# Antibody Fv changes against a WXG100 family protein

The target was a WXG100 family type VII secretion target from Microbacteriaceae.

Target sequence: MIITKATLSQAAADLRSAEAQLSQITSELQERGVWTGADADRFQREWNDLVRARLHQAAGLLDATAVITLL

Starting Fv, numbered sequentially along each chain: VH: DVQLQESGPGLVKPSQSLSLTCSVTGYSISSGNIWSWIRQFPGNKLEWMGYIHNNGRTGFNPSLKSRFSITRDTSKNQFFLKLNSVTTEDTATYYCTRTGDQFLAIQFWGQGTSVTVSS VL: DIQLTQTTSSLSASLGDRVTISCRASQDISYVLNWYQQKPDGTVKLLIYYALSLQSGVPSRFTASGSGRDYSLAISNLEQEDIATYFCQQIRSLPYTFGGGTKLEIK

The predicted pose of the binder on its target:
């Protein structure tokens, strides 16, 4: 793959889209009552703190890298 | 151990050019990282001025682009700030910096040099 | 330009306290924000990189949190050496702007 500003920006967008899609799935499972209780609450906290935050951090770094690459 | 040290005149008259040197020891400025100038005004406000990448590419704060330049001398392991047409609003402490292991996180800061622009 | 607002310009606390310093960006910066400590003698130290990660050699009583536009630095069990001004910096886009700083004093 040839790395350009456009490919870095697209990768950042793809990470954000993937996070949104996965977060929607977990939210729907909890809203429908399919997965509830202490285990589900812990999973949601860990998802937000460990997975969602890290995906948005990676997306932010890809965007920051795209800025420097053009200059 | 990487060390950065600013040097240059402490007093510059309005309309003249300010020239500062960052002397680097413990790491070659062409080997890696991003090298920057940052200034701190009276009242503590920090302003990022611009960078020079280890490959020689530069980027500037748009508010300074017509007055500001960064150059380097890799044989002396130094990089330089030049700021043209200074006014009293350019009075500040000037820092040279280098990123560390984490991209765009500024791990290494020089001691800072005070520059006053006054008649 | 992305503006960073540190609403509290100065704060005073006692040894052993916990304080929280806030930084709000004018737009979503997706965690690409760093925190710096400037001692009274002017020396500057990187504390936190990418919003959440503690720089090597920084005491664990420094912690950080946030997302989107809103970020915080917390200092627990305050010590005398924590007297400093604390700055956030965004690295999302040029120019890499700083917050206005929060000066911490120990009473």
């Amino acid at each position: 793959m040839i790395i350009t500003k456009a490919t870095l920006s697209q990768a950042a967008a793809d990470l954000r889209s993937a996070e949104a899609q996965l977060s929607q799935i977990t939210s729907e499972l909890q809203e429908r009552g399919v997965w509830t209780g202490a285990d589900a609450d812990r999973f949601q906290r860990e998802w937000n703190d460990l997975v969602r935050a890290r995906l948005h951090q990676a997306a932010g770094l890809l965007d920051a890298t795209a800025v420097i690459t053009l200059l | 151990d990487v060390q950065l040290q600013e040097s240059g005149p402490g007093l510059v008259k309005p309309s003249q050019s300010l020239s500062l040197t960052c002397s680097v020891t413990g790491y070659s400025i062409s080997s890696g990282n991003i090298w920057s100038w940052i200034r701190q005004f009276p009242g503590n406000k920090l302003e990022w001025m611009g960078y020079i990448h280890n490959n020689g590419r530069t980027g500037f704060n748009p508010s300074l682009k017509s007055r500001f330049s960064i150059t380097r001398d890799t044989s002396k392991n130094q990089f330089f700030l030049k700021l043209n047409s200074v006014t009293t609003e350019d009075t500040a402490t000037y820092y040279c910096t280098r990123t560390g292991d984490q991209f765009l996180a500024i791990q290494f800061w020089g001691q800072g040099t005070s520059v006053t622009v006054s008649s | 330009d992305i503006q960073l607002t540190q609403t509290t310009s100065s704060l005073s606390a006692s040894l052993g306290d916990r304080v929280t310093i806030s930084c709000r960006a004018s737009q979503d910066i997706s965690y690409v924000l760093n925190w710096y400590q400037q001692k009274p003698d002017g020396t500057v130290k990187l504390l936190i990189y990418y919003a959440l990660s503690l720089q090597s050699g920084v005491p664990s009583r420094f912690t950080a949190s946030g997302s989107g536009r809103d970020y915080s630095l917390a200092i627990s069990n305050l010590e005398q050496e924590d007297i400093a001004t604390y700055f956030c910096q965004q690295i999302r886009s040029l120019p890499y702007t700083f917050g206005g700083g929060t000066k911490l004093e120990i009473k």

All structures and binding outcomes described here were computed, not measured.

## The light loops and heavy CDR-H3 along the target helix

The first mutant, light S30→Y/V32→K/R92→N, scored far below the starting design. Light S30 had hydrogen-bonded to target R16 and the H56 backbone, light V32 had rested on target G60 and L61, and light R92 had formed a salt bridge with target D63. The mutant could not be placed reliably, so crowding and a lost charge pair were only likely explanations.

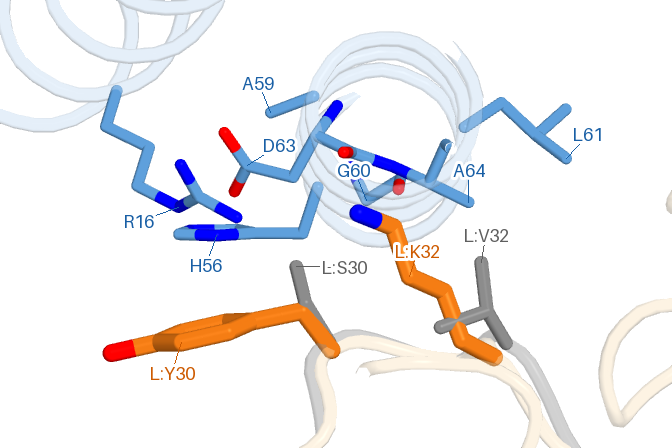
Light S30→Y/V32→K laid onto the earlier pose near target R16, H56, G60 and L61, with old side chains gray, new ones orange and target residues blue. The close-ups each come from a single predicted structure, whose polar contacts are dashed; a bond that most other predictions lack is treated as absent in the text.

Heavy F103→I with light S53→N gave a poorer predicted binder. In CDR-H3, heavy F103 had covered target A64, T65 and I68, while light S53 had only grazed target Q57. Isoleucine may have covered less of that patch, though the new pose was uncertain.

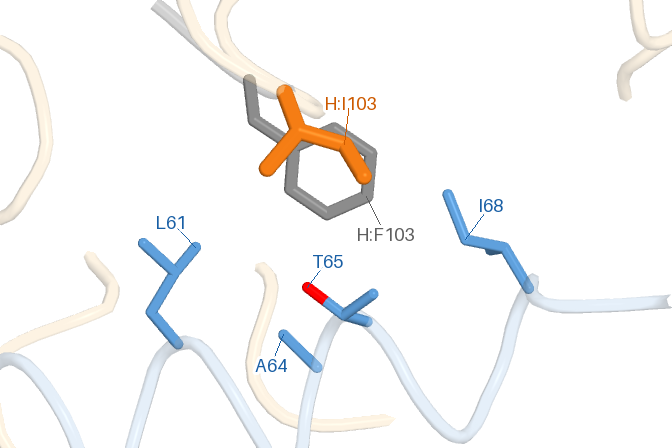
Heavy F103→I beside target L61, A64, T65 and I68.

Predicted affinity fell sharply with light Y50→E/S53→N. In CDR-L2, light Y50 had lain against target Q57 and L61, its backbone hydrogen-bonded to Q57. No dependable pose emerged, but a charged glutamate seemed a poor substitute for a ring beside leucine.

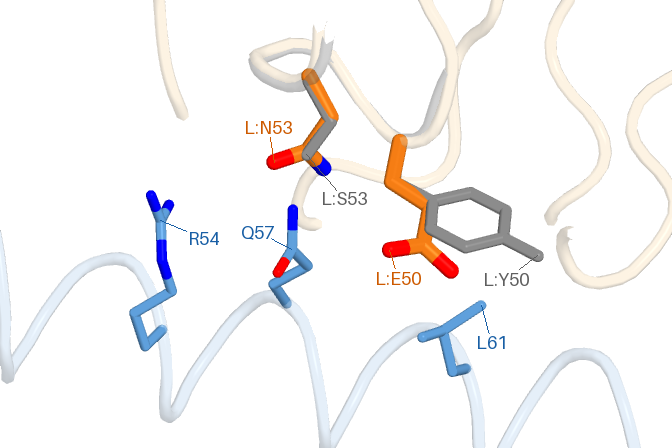
Light Y50→E/S53→N laid onto the earlier pose near target R54, Q57 and L61.

The calculation strongly disfavored heavy F103→E/L104→V with light Y31→M. Both heavy residues had touched target I68, and light Y31 had spanned target A53, H56 and Q57. Charge on a largely nonpolar patch was one plausible cost, inseparable from the shorter valine and the lost tyrosine ring.

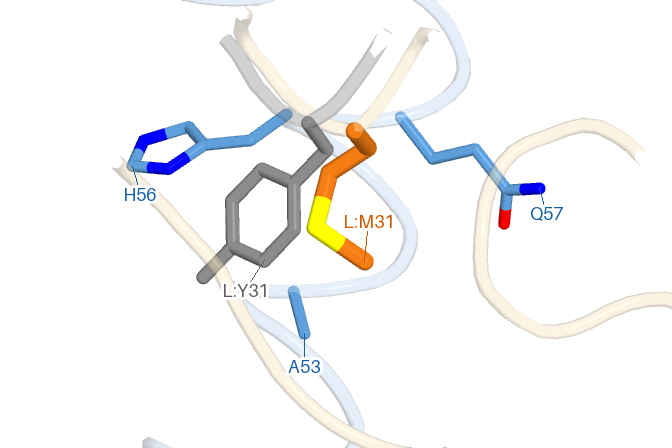
Light Y31→M beside target A53, H56 and Q57.

Light Y31→F/R92→S scored below the running best. Phenylalanine kept the ring of light Y31 without its hydroxyl, and serine removed the CDR-L3 charge that had paired with target D63. Either loss could have mattered, and the binding geometry remained unresolved.

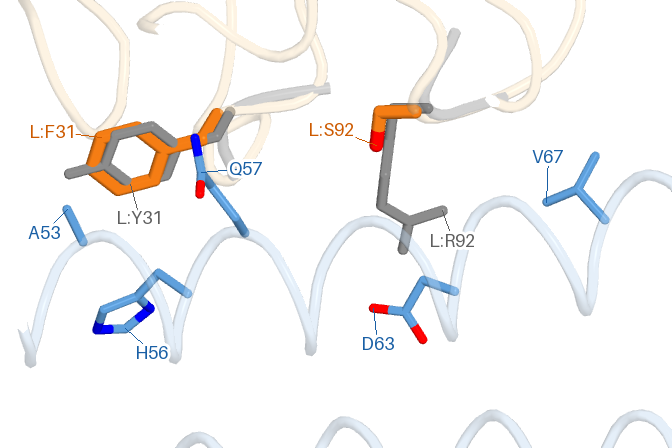
Light Y31→F/R92→S with target A53, H56, Q57 and D63.

Heavy F103→W/L104→W was predicted to be very harmful. The original pair had shared target I68. Tryptophan preserved their hydrophobic character, so two bulky rings may simply have been too much to fit against the helix.

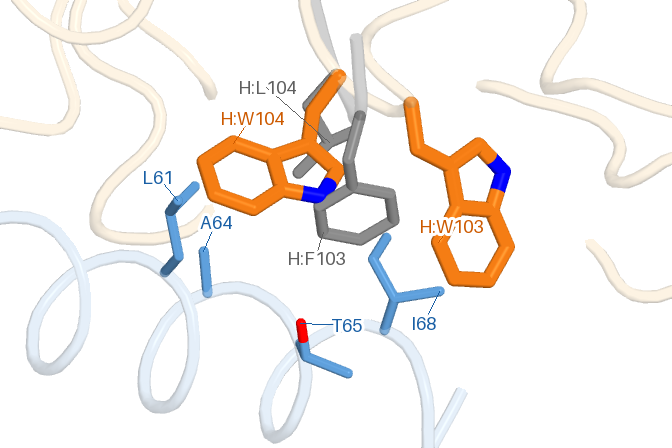
Heavy F103→W/L104→W laid onto the earlier pose near target A64, T65 and I68.

Heavy H53→I with light R92→N made a much poorer predicted binder. Heavy H53, in CDR-H2, had no consistent target contact. That pointed toward the loss of the light R92 salt bridge to target D63, although an indirect effect of the heavy change remained possible.

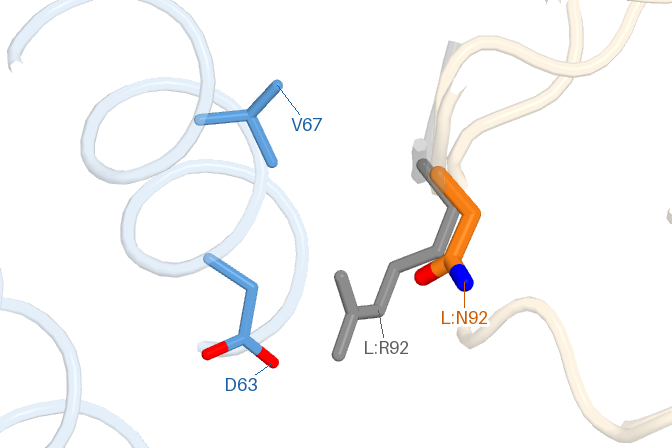
Light R92→N laid onto the earlier pose near target D63 and V67.

Predicted affinity fell with heavy F103→W and light Y50→N. One change enlarged the ring that had met target A64, T65 and I68, and the other removed the ring beside target Q57 and L61. Packing could have suffered at either site, but the model was too uncertain to show where.

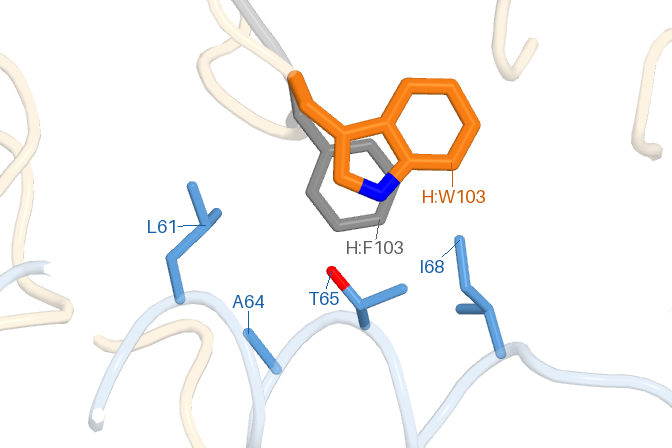
Heavy F103→W beside target L61, A64, T65 and I68.

Light Y31→L/Y50→K/L94→F scored far below the running best, still the starting design. Both tyrosines around target Q57 were gone, and light L94, which had touched target V67, became bulkier. Losing two broad aromatic surfaces plausibly contributed.

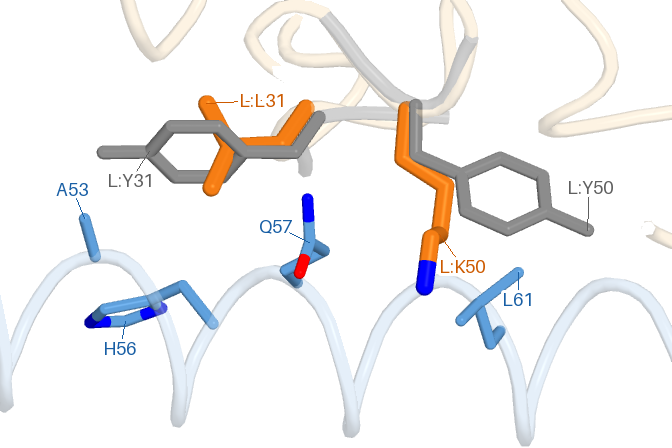
Light Y31→L/Y50→K laid onto the earlier pose near target A53, H56, Q57 and L61.

## Heavy CDR-H1 and CDR-H2

Heavy S30→T/N55→S was favored by the calculation and became the running best. Neither position held a steady target contact before or after, and heavy L104 lost its packing against target I68. The contacts did not explain the gain.

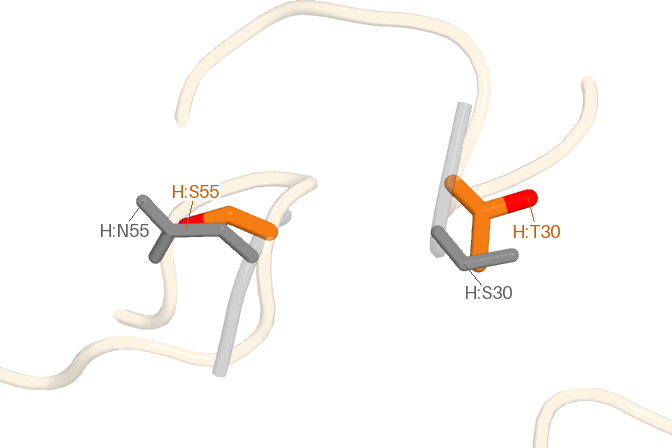
Heavy S30→T/N55→S, with no target residue close enough to be drawn.

## Around target Q57 and I68

With heavy F103→I and light Y31→I/Y50→I, predicted affinity dropped steeply. The three rings had touched the helix from target A53 to I68. The mutant had no trustworthy pose, but its result suggested that hydrophobicity alone could not replace their shape and reach.

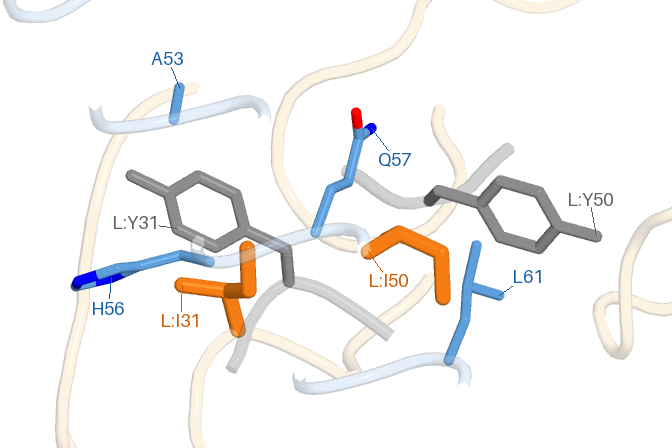
Light Y31→I/Y50→I beside target A53, H56, Q57 and L61.

Light Y31→V/Y50→P/Y96→F was strongly disfavored. It again removed both rings around target Q57, and proline may also have distorted the backbone that hydrogen-bonded to that residue. Light Y96 had only brushed target V67 and I68, and its share of the effect was unknown.

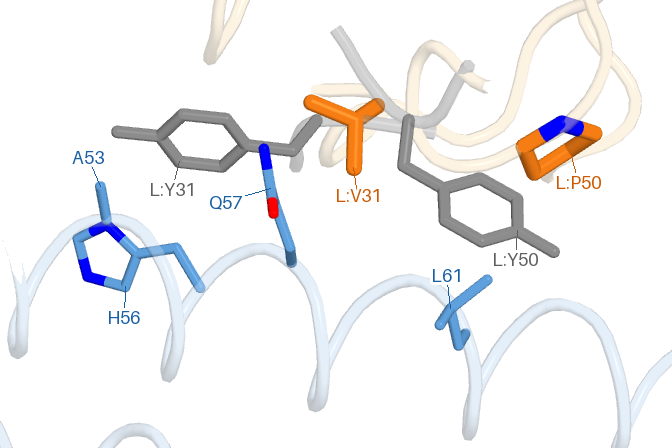
Light Y31→V/Y50→P beside target A53, H56, Q57 and L61.

Heavy I34→L with light S53→D/Y96→W gave a better predicted binder, and all three changes were carried forward. Where serine had scarcely reached the target, light D53 formed a salt bridge with target R54 and a hydrogen bond to target Q57, both natural roles for a carboxylate. Heavy L34 and light W96 turned glancing contacts into packing against target I68, probably through a better-placed branch and a larger ring.

CDR-H3 contacts shifted too: heavy L104 gained target A64, while heavy F103 lost target A64 and T65. No single change could be credited with the improvement.

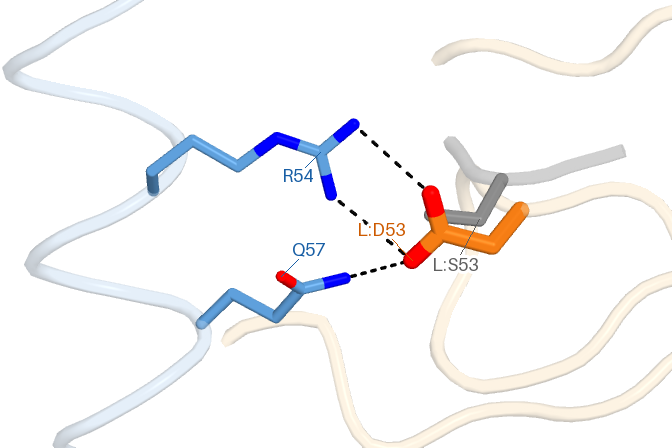
Light S53→D beside target R54 and Q57.

## Light CDR-L1 and the heavy loops

Heavy L104→V with light S30→N/V32→Y scored far below the new running best. Heavy L104 had met target A64, light S30 had hydrogen-bonded to target R16 and H56, and light V32 had sat over target G60. Valine may have fallen short of the alanine, while the larger light residues may have crowded a close approach to the helix.

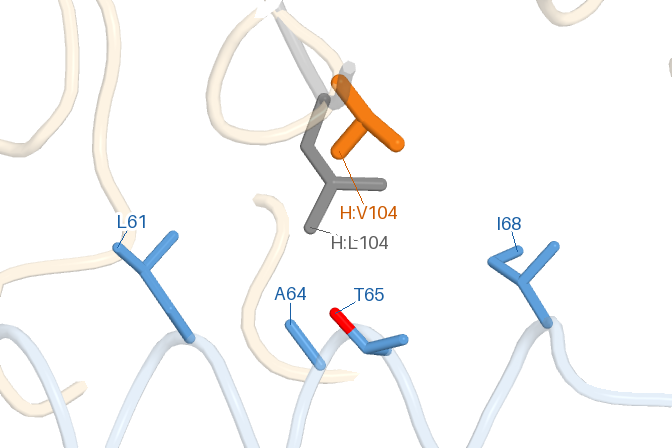
Heavy L104→V laid onto the earlier pose near target L61, A64, T65 and I68.

Predicted affinity rose with heavy N33→G/T99→M, which became the running best. These CDR-H1 and CDR-H3 positions made no persistent target contact in either form. An effect on loop shape was conceivable, but the contacts offered no explanation.

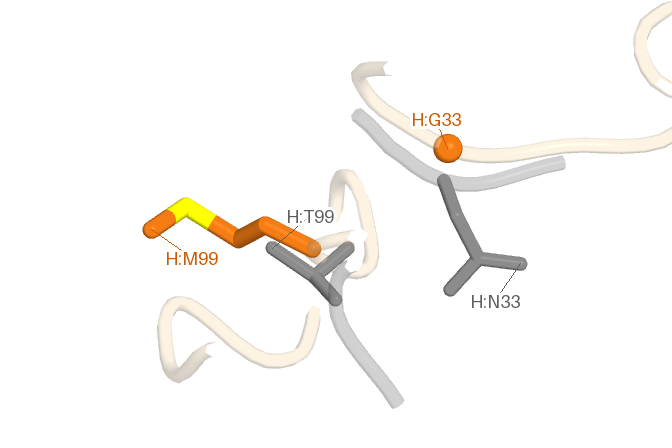
Heavy N33→G/T99→M, with no target residue near enough to be drawn.

## Light CDR-L3 and neighboring loops

Light V32→W/R92→N was predicted to be very harmful. Target G60 has no side chain, so the helix probably lay too close to light 32 to admit tryptophan. Asparagine also lacked the charge and reach with which light R92 had engaged target D63.

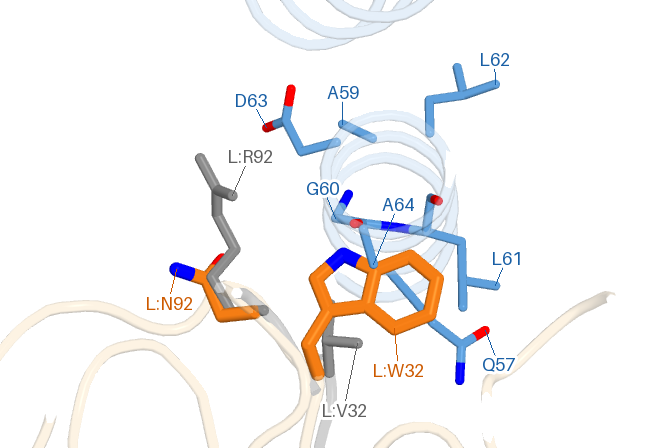
Light V32→W/R92→N laid onto the earlier pose near target G60, L61 and D63.

Heavy L104→G with light W96→K produced a far poorer predicted binder. Glycine deleted the side chain that had rested on target A64, and lysine put a charge where a ring had met target I68. Lost nonpolar packing was the likely cost, though no reliable pose confirmed it.

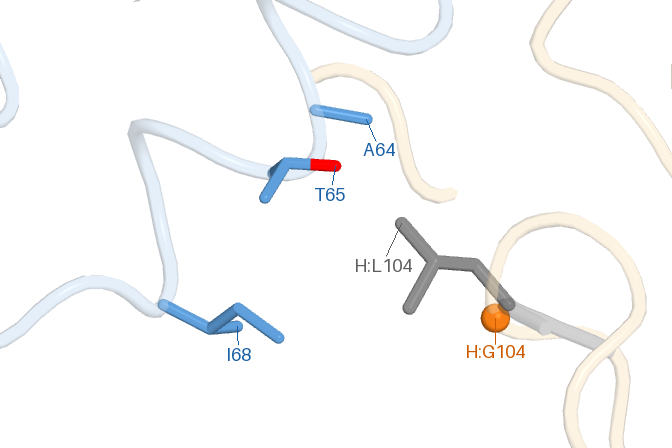
Heavy L104→G laid onto the earlier pose near target A64, T65 and I68.

The calculation heavily disfavored light Y31→F/D53→N/L94→R. These changes removed the light Y31 hydroxyl, neutralized the partner of target R54, and replaced the leucine against target V67 with a charged residue. Each was a plausible liability, and their effects could not be separated.

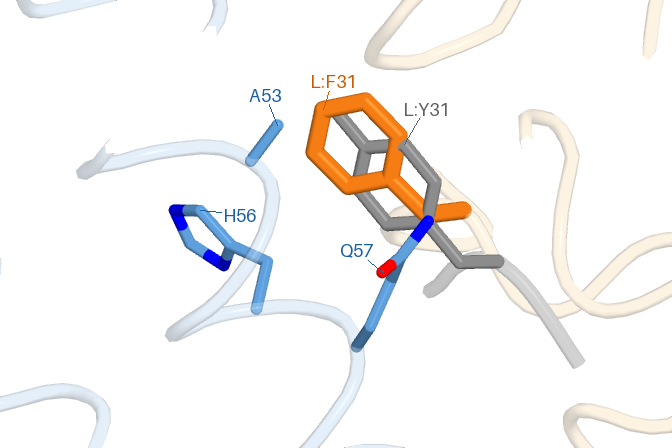
Light Y31→F beside target A53, H56 and Q57.

## The whole interface

The overall best design carried heavy S30→T/N33→G/I34→L/N55→S/T99→M and light S53→D/Y96→W. It scored far above the start, and its interface was predicted with moderate confidence.

Final sequence: VH: DVQLQESGPGLVKPSQSLSLTCSVTGYSITSGGLWSWIRQFPGNKLEWMGYIHNSGRTGFNPSLKSRFSITRDTSKNQFFLKLNSVTTEDTATYYCTRMGDQFLAIQFWGQGTSVTVSS VL: DIQLTQTTSSLSASLGDRVTISCRASQDISYVLNWYQQKPDGTVKLLIYYALDLQSGVPSRFTASGSGRDYSLAISNLEQEDIATYFCQQIRSLPWTFGGGTKLEIK

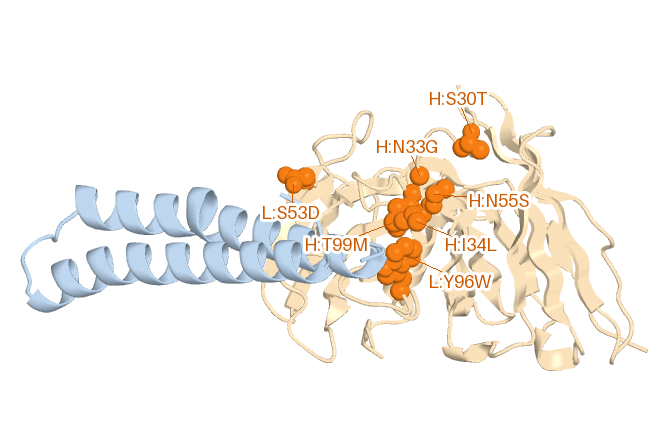
The final complex, with the target pale blue, the binder pale orange and side chains that differ from the start as orange spheres.

The predictions favored a binder that followed the target helix with nonpolar packing and matched its charges. On the polar side, that meant acidic light D53 for target R54 and Q57, basic light R92 for target D63, and small, hydrogen-bonding light S30 for target R16 and the H56 backbone. In the final model, light L52 also lay against target R54, and heavy R57 hydrogen-bonded to the target I68 backbone and touched target L70.

For packing, the predictions favored tyrosines at light 31 and 50 around target Q57, compact light V32 over target G60, and leucines at heavy 104 and light 94 against target A64 and V67, respectively. Hydrophobic heavy L34 and light W96 met target I68.

Mutants that enlarged light 32, replaced either of those tyrosines, removed a salt-bridging charge or put charge on nonpolar contacts were disfavored. So were those replacing heavy F103, although all were tried before its contacts receded. Because every mutant combined changes, these preferences for individual positions remained inferences.